# Nanobody design against the GIY-YIG domain of UvrC

A lone phenylalanine on a helix stood out in this site, among aliphatic side chains, several arginines and a strand bearing glutamates. The target was the GIY-YIG domain of UvrABC system protein C, a DNA repair nuclease, from Methanothermobacter thermautotrophicus.

Target sequence: DATGVYIFRDRDDRVLYVGKSISIRKRVSSYFREQENPRLRIMMRHLESIEYILTQNEKEALILESNLIKRYRPPYNV

Starting nanobody (VHH): EVQLVESGGGLVQPGGSLRLSCAASGFLLNFYSMHWVRQAPGKGLEWIGRIDLLGITEYAPSLKSLVTISRDNSKNTLYLQMNSLRAEDTATYYCVRGPGSRPNNNRSHWGQGTTVTVSS

Computed backbone of the complex, before any changes:
């Protein structure tokens, strides 16, 4: 189980969402279960790839997540 | 580093079957849509099919009954099963990681290819 950041991208390689987790595999897997939130359902319909970047700890993941959100301004991050 | 390495090509007789493999490294194969594409000598690229993140497959209509795309996530390996091979199936076969419904965009990652020759 690995700590880091995950990046959801659409068919045009645009960044849809950036998240962090202390357990990337578990967090990413949860998105493939049925979604009550209509916004998340729409996001998953556009999803074409998932990139992840491992970090040494949660602090580094938080910093990386913040930087990627600022850089890409993903439509599905609040 | 992203790498895709195809294998399993070779000489096969008409009517035969062959399974090609594509070993992926540097990424988790089941987090991307994956494609098989081939190029016969002197011809353009022909898309064979894809398998998406959910395992749902799509095939070129002319090949749908002859090919099967599958994957083994524990080995991080993509497969192309081909049946009832004919001379026109002679080609270099490529495994492709890429966004989109077809891999001809600028963001696809391509393997080096494996050559299949169908001949008596």

All structures and effects on binding were computed predictions, not measurements. Numbering runs sequentially along each chain rather than by an antibody scheme, and residues belong to the nanobody unless marked as the target's. Each trial was compared with the current lead, the best design up to that point.

## Positions across the three CDR loops

In trial 1, Asn30Asp and Ser33Gly in CDR1, with Pro99Ser in CDR3, were predicted to be damaging. Neither the starting design nor this variant could be placed reliably on the target, so contacts offered no explanation.

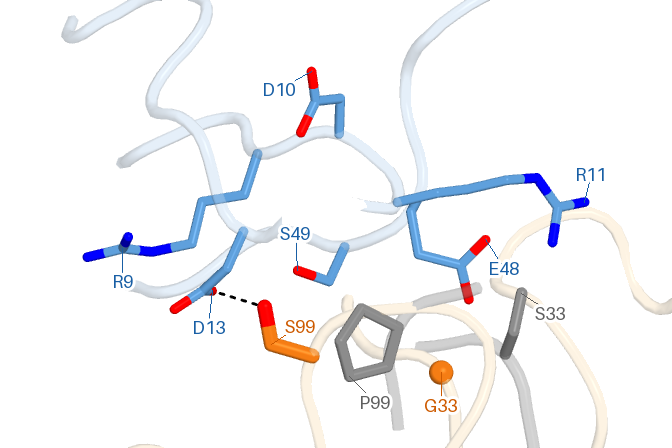
Pro99Ser and Ser33Gly near target Arg11, Asp13 and Glu48, with old side chains in gray, new ones in orange and target residues in blue. Here and below, any dashes link polar atoms that lie close in one sampled model; some don't hold up in repeat predictions, and the text doesn't count them.

Trial 2 combined Ser33Ile in CDR1 with Arg50Lys and Leu53Lys in CDR2, and was expected to reduce affinity. The binding mode remained uncertain, leaving the cause unknown, and the starting design stayed the current lead.

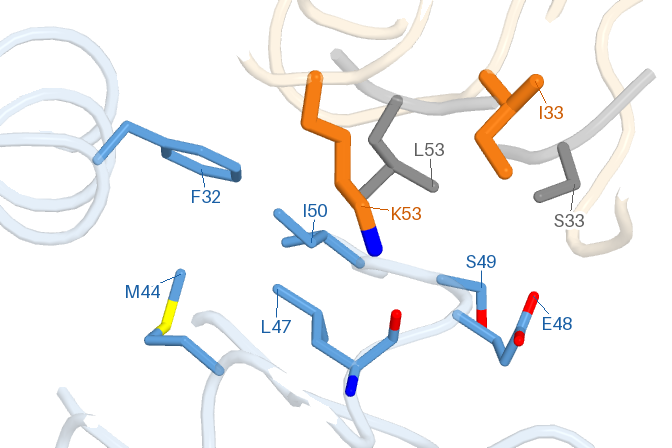
Leu53Lys and Ser33Ile with target Phe32, Met44 and Leu47 to Ile50.

## CDR1 between the target's helix and strand

Trial 3 made the CDR1 replacements Leu28Phe and Phe31Trp, which were expected to enhance affinity greatly. A defined complex emerged, with Phe28 lying against target Arg25. Trp31 reached from Arg25 and Val28 on the target's helix to Ile50 and Tyr52 on its strand, and made a backbone-to-backbone hydrogen bond with target Ile50. Aromatic rings suit both nonpolar surfaces and the flat end of an arginine, which may explain the gain, although the trial did not separate the replacements. Both were carried forward.

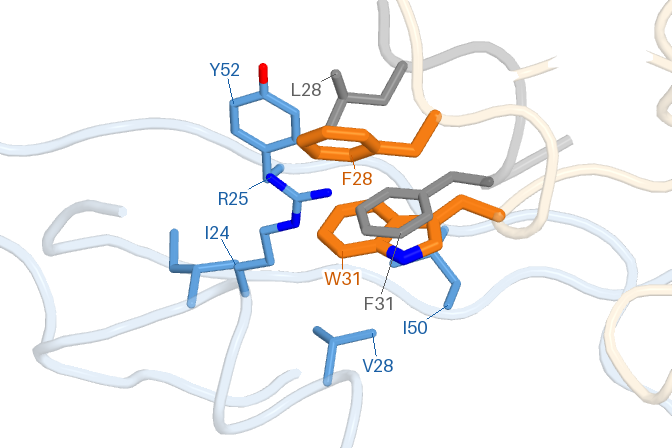
Phe31Trp and Leu28Phe with target Ile24, Arg25, Val28, Ile50 and Tyr52.

Phe28Ile, alone in trial 4, was predicted to be damaging. Where phenylalanine had rested against target Arg25, isoleucine only grazed it. Hydrophobicity by itself was apparently insufficient, and a flat ring probably offered the arginine a better surface than a short, branched chain.

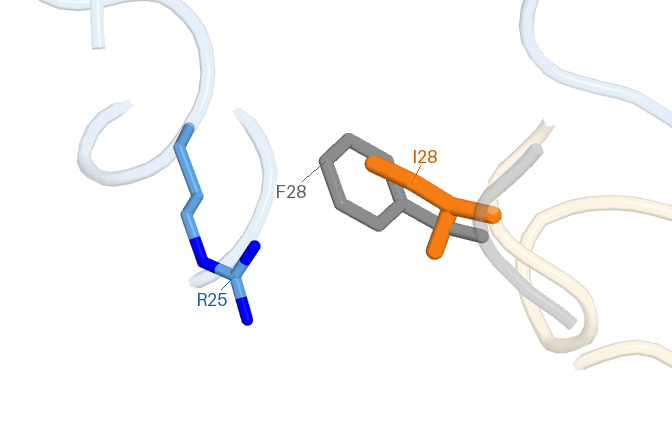
Phe28Ile beside target Arg25.

Trial 5 introduced Trp31His, Tyr32Lys and Arg50Asn, with a large expected reduction in affinity. In the current lead, Trp31 spanned helix and strand, Tyr32 leaned on target Ser49, and Arg50 formed a salt bridge with target Glu48 despite lying near the like charge of target Arg11. The variant had no dependable placement, and any of these replacements could have been responsible.

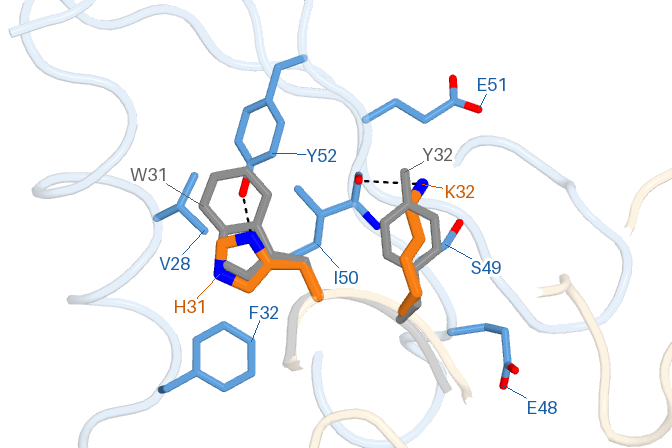
Trp31His and Tyr32Lys with target Val28, Phe32 and Glu48 to Tyr52.

For trial 6, Phe28Gln, Asn30Met and Trp31Asn were predicted to be severely damaging. Asn30 had only brushed target Phe32, whereas the rings at 28 and 31 had covered target Arg25 and the nonpolar patch beside it. Exchanging those rings for smaller polar amides seemed the likelier reason that no clear complex was found.

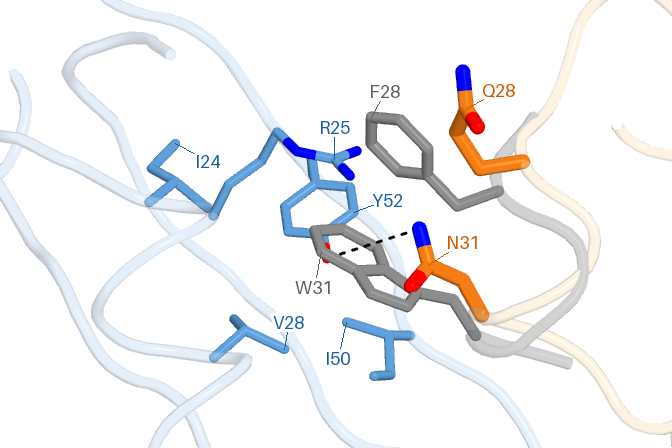
Trp31Asn and Phe28Gln with target Arg25, Val28, Ile50 and Tyr52.

## The strand edge and its flanks

Trial 7 brought Ser33Thr, Leu54Ile and Gly100Val, one in each CDR, and was predicted to be advantageous. Thr33 kept serine's hydrogen bonds with target Glu48, added another to that residue's backbone and packed against it, plausibly helped by its extra methyl group. Ile54 covered target Phe32, Met44 and Arg45, as leucine had.

There were losses too. Val100 gave up glycine's backbone hydrogen bond with target Arg11, Arg50 lost its salt bridge, and Arg107 no longer packed against target Asp13. The trial could not apportion the net gain, and all three replacements entered the current lead.

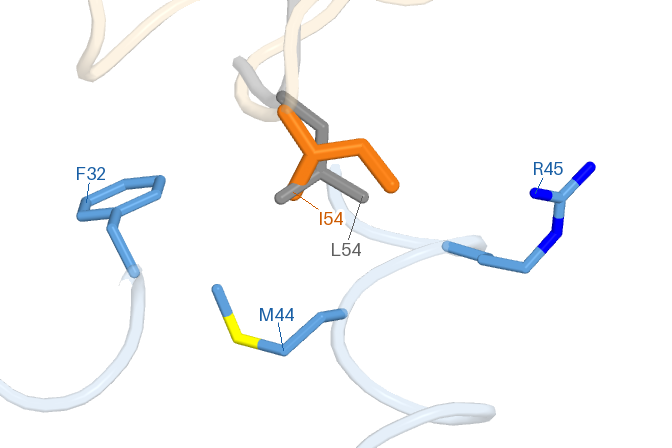
Leu54Ile with target Phe32, Met44 and Arg45.

With Trp31Pro and Tyr32Val, trial 8 was expected to reduce affinity sharply. Both original residues had hydrogen-bonded to the backbone of target Ile50, and the packing of Trp31 had by then extended to target Ile24. The variant could not be positioned with any certainty. Proline lacks a backbone NH, so it may have disturbed pairing with the strand on top of the loss of both aromatic rings.

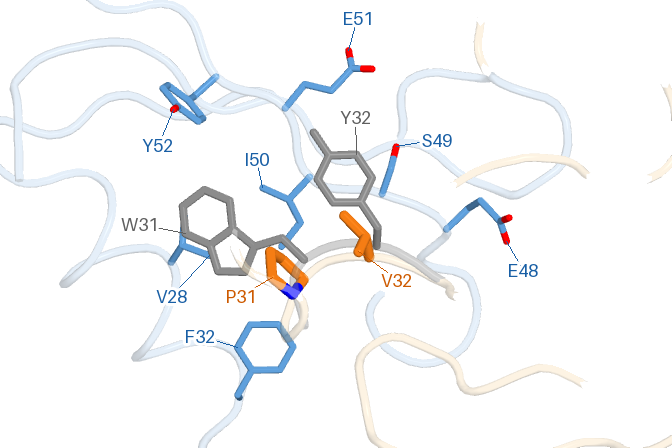
Trp31Pro and Tyr32Val laid onto the earlier design's pose, near target Val28, Ser49, Ile50 and Tyr52.

Trial 9 carried Trp31Arg, Arg50Asp and Arg102Glu, a set predicted to be highly damaging. Arg102 in CDR3 had made no lasting contact, and aspartate at 50 could in principle have relieved repulsion from target Arg11. No reliable complex formed, however, perhaps because a charged side chain at 31 was a poor match for target Ile24, Val28 and Ile50.

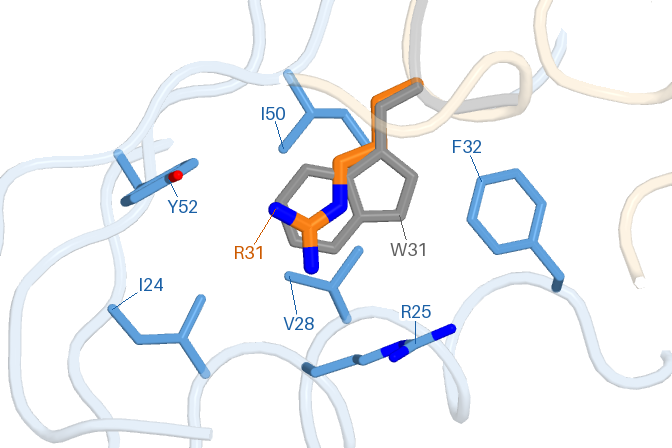
Trp31Arg laid onto the earlier design's pose, among target Ile24, Arg25, Val28, Ile50 and Tyr52.

Asn30Asp, Arg102Gly and Arg107Gly, in trial 10, were expected to reduce affinity substantially. Asp30 gained a salt bridge with target Arg25, Gly107 lost arginine's bridge with target Asp13, and position 102 still had no regular partner. The nanobody shifted, bringing Phe28, Asn73 and Val100 to target Tyr52, Arg25 and Phe32, respectively. Meanwhile Trp31 and Thr33 lost their backbone pairing with the target strand, for which the new contacts apparently could not compensate.

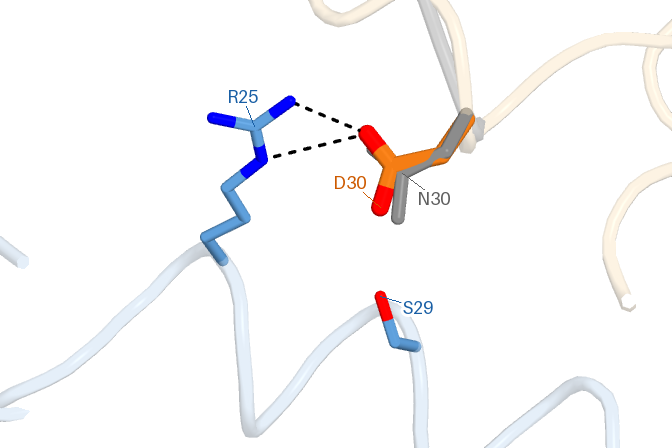
Asn30Asp near target Arg25 and Ser29, with the old binder laid onto the new pose.

## The surface around target Val28 and Phe32

In trial 11, Trp31Met, Tyr32His and Arg102Leu were predicted to be very damaging. The contacts of Trp31 and Tyr32 along the target's helix and strand gave way to an unresolved binding mode. Methionine is nonpolar, but its flexible chain may have been a poor substitute for a broad indole ring, and the other replacements could also have contributed.

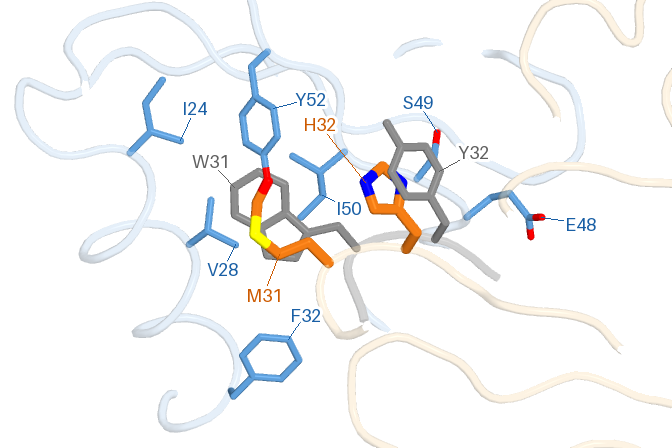
Trp31Met and Tyr32His with target Ile24, Val28, Ser49, Ile50 and Tyr52.

Trial 12 paired Trp31Phe with Arg102Gly and was expected to reduce affinity greatly. Phe31 retained the backbone hydrogen bond and the packing against target Val28, Ile50 and Tyr52, but did not reach target Ile24 or Arg25. Phe28 picked up target Tyr52, while Ile54 lost target Arg45. The smaller ring was the more visible cause, though an indirect effect of glycine on CDR3 could not be excluded.

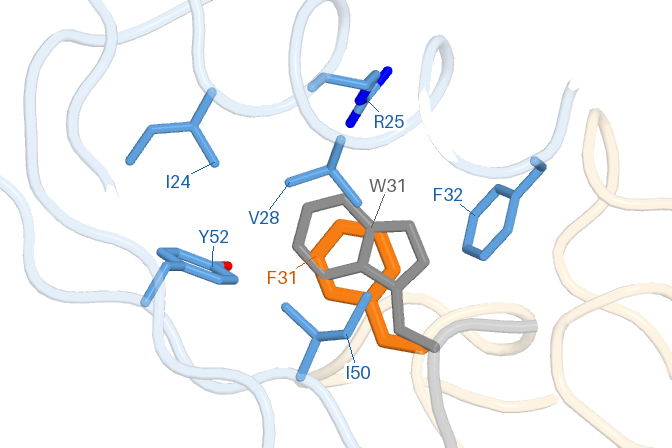
Trp31Phe with target Ile24, Arg25, Val28, Ile50 and Tyr52.

The single replacement of trial 13, Ile54Lys, was predicted to be damaging. Lysine stayed against target Phe32 but lost target Met44 and Arg45, suggesting that a positive charge was ill suited to a nonpolar patch bordered by arginine. Packing by Phe28 and Thr33 also lapsed. The return of the Arg50 salt bridge and of Arg107 packing against target Asp13 did not make up the difference.

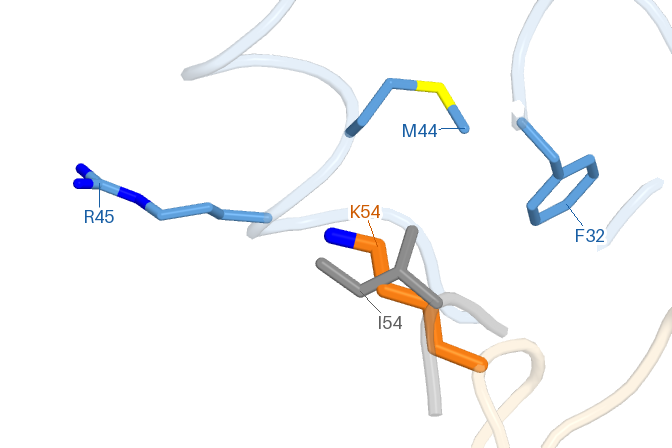
Ile54Lys with target Phe32, Met44 and Arg45.

## Around target Glu48 and Arg11

Trial 14, Phe28Trp with Thr33Lys, was expected to reduce affinity steeply. Trp28 added target Tyr52 to its contact with target Arg25, and Arg107 packed against target Asp13. Lys33 kept the backbone pairing and packing with target Glu48 but traded threonine's other hydrogen bonds for a salt bridge. These mostly favorable-looking contacts did not explain so large a decline.

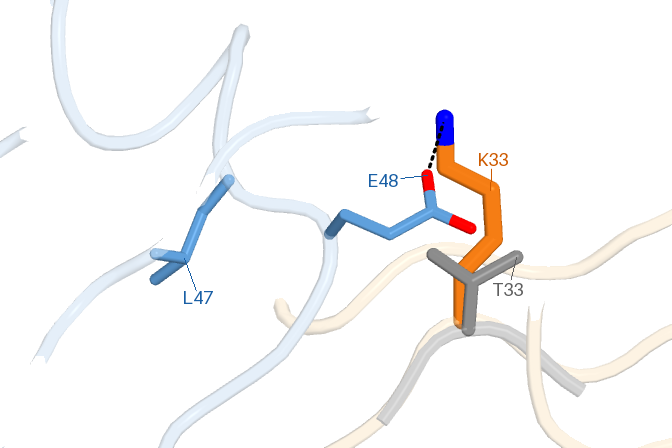
Thr33Lys beside target Leu47 and Glu48.

In trial 15, Ser101Phe was predicted to be tolerated, with little change either way. Neither side chain at this CDR3 position engaged the target consistently, so the ring presumably had nothing to bury against. Tyr32 lost its hydrogen bond to target Ile50 without evident cost. The replacement was not carried forward.

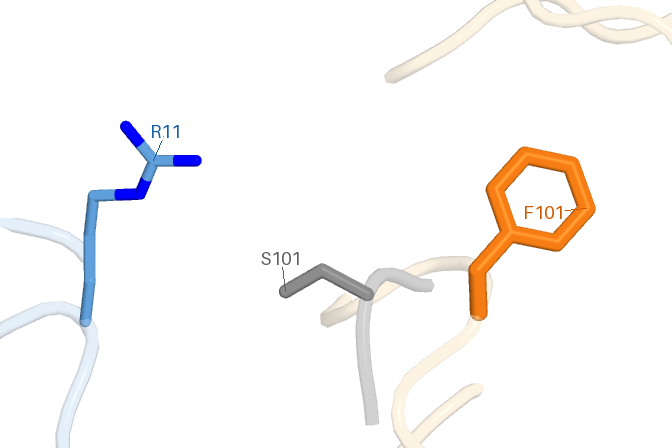
Ser101Phe near target Arg11.

Val100Gly, a return to the starting residue in trial 16, was expected to enhance affinity and joined the current lead. Valine had found no stable partner, whereas the backbone of Gly100 hydrogen-bonded to target Glu48. Pro99 settled against target Arg11, Ser101 hydrogen-bonded to it, and Arg50 regained its salt bridge with target Glu48. Glycine's small size and flexibility probably let CDR3 approach more closely. By implication, the gain in trial 7 had come from Ser33Thr, Leu54Ile or both.

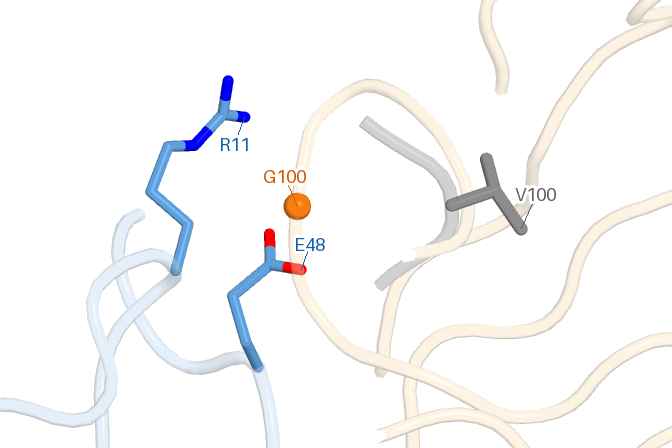
Val100Gly near target Arg11 and Glu48, with the old binder laid onto the new pose.

## CDR2 between target Phe32 and the strand

Trial 17 combined Phe28Gln, Leu53Tyr and Gly100Trp and was predicted to be severely damaging. Leu53 had nestled among target Phe32, Leu47, Glu48, Ser49 and Ile50, where tyrosine may have been too bulky. The variant, which lacked a trustworthy placement, also removed the ring beside target Arg25 and the glycine beside target Glu48, so no single cause could be assigned.

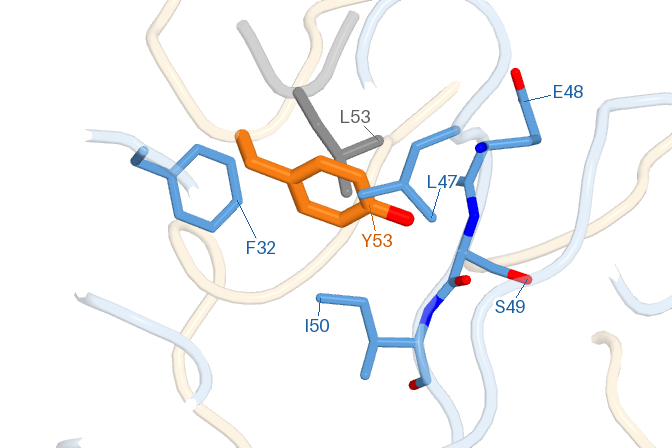
Leu53Tyr with target Phe32 and Leu47 to Ile50.

Thr33Ser, Leu53Asn and Arg107Ser, in trial 18, were expected to reduce affinity greatly. In the current lead, Thr33 hydrogen-bonded to target Glu48, Leu53 lay between helix and strand, and Arg107 formed salt bridges with target Asp13 and Glu51. The variant's binding mode was undetermined. Since Ser33 had supported a defined complex earlier, lost nonpolar packing at 53 or lost charge at 107 seemed the likelier cause.

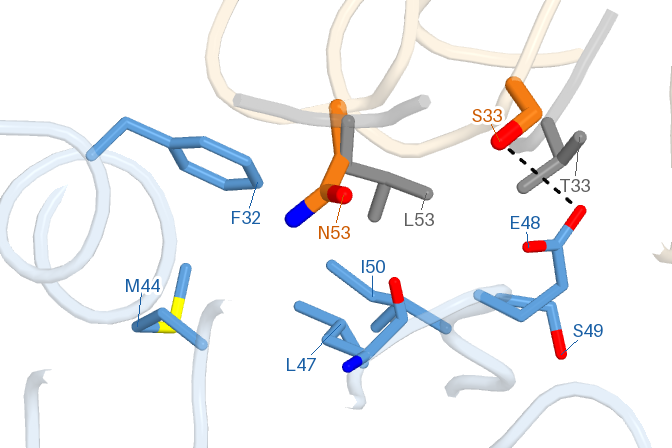
Leu53Asn and Thr33Ser with target Phe32, Met44 and Leu47 to Ile50.

## The whole interface

The best design was that of trial 16, which differed from the start by Leu28Phe, Phe31Trp, Ser33Thr and Leu54Ile. Its interface was modelled with confidence, and together these replacements were expected to enhance affinity greatly.

Final nanobody: EVQLVESGGGLVQPGGSLRLSCAASGFFLNWYTMHWVRQAPGKGLEWIGRIDLIGITEYAPSLKSLVTISRDNSKNTLYLQMNSLRAEDTATYYCVRGPGSRPNNNRSHWGQGTTVTVSS

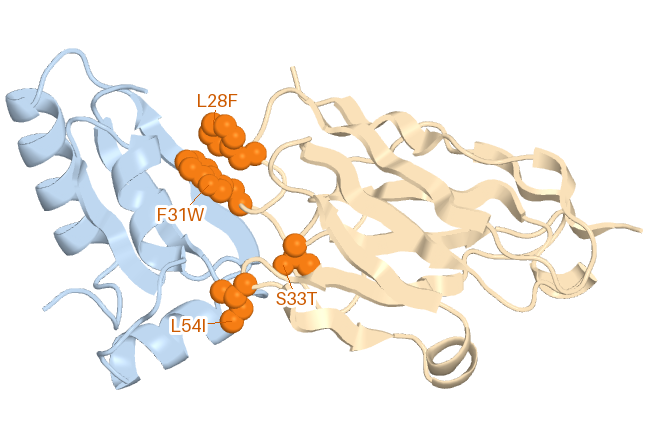
The final complex, with the target in pale blue, the binder in pale orange and side chains that differ from the start as orange spheres.

The predictions favored a binder whose backbone at 31 and 33 paired with target Ile50 and Glu48, with nonpolar packing alongside. The preferred side chains were tryptophan at 31 to span helix and strand, phenylalanine at 28 against target Arg25, tyrosine at 32 over target Ser49, and a small hydroxyl-bearing residue at 33. Aliphatic Leu53 and Ile54 covered the surroundings of target Phe32, glycine at 100 appeared to let CDR3 reach target Arg11, and Arg50 and Arg107 met the target's acidic residues. Single replacements supported the preferences at 28, 54 and 100, while the rest were inferred from contacts and combined changes.

The predictions argued against shrinking or charging position 31, removing the ring at 28, placing polar or charged residues at 53 or 54, and adding bulk at 100. They also gave no support to pursuing new salt bridges at the expense of hydrogen bonds along the target strand.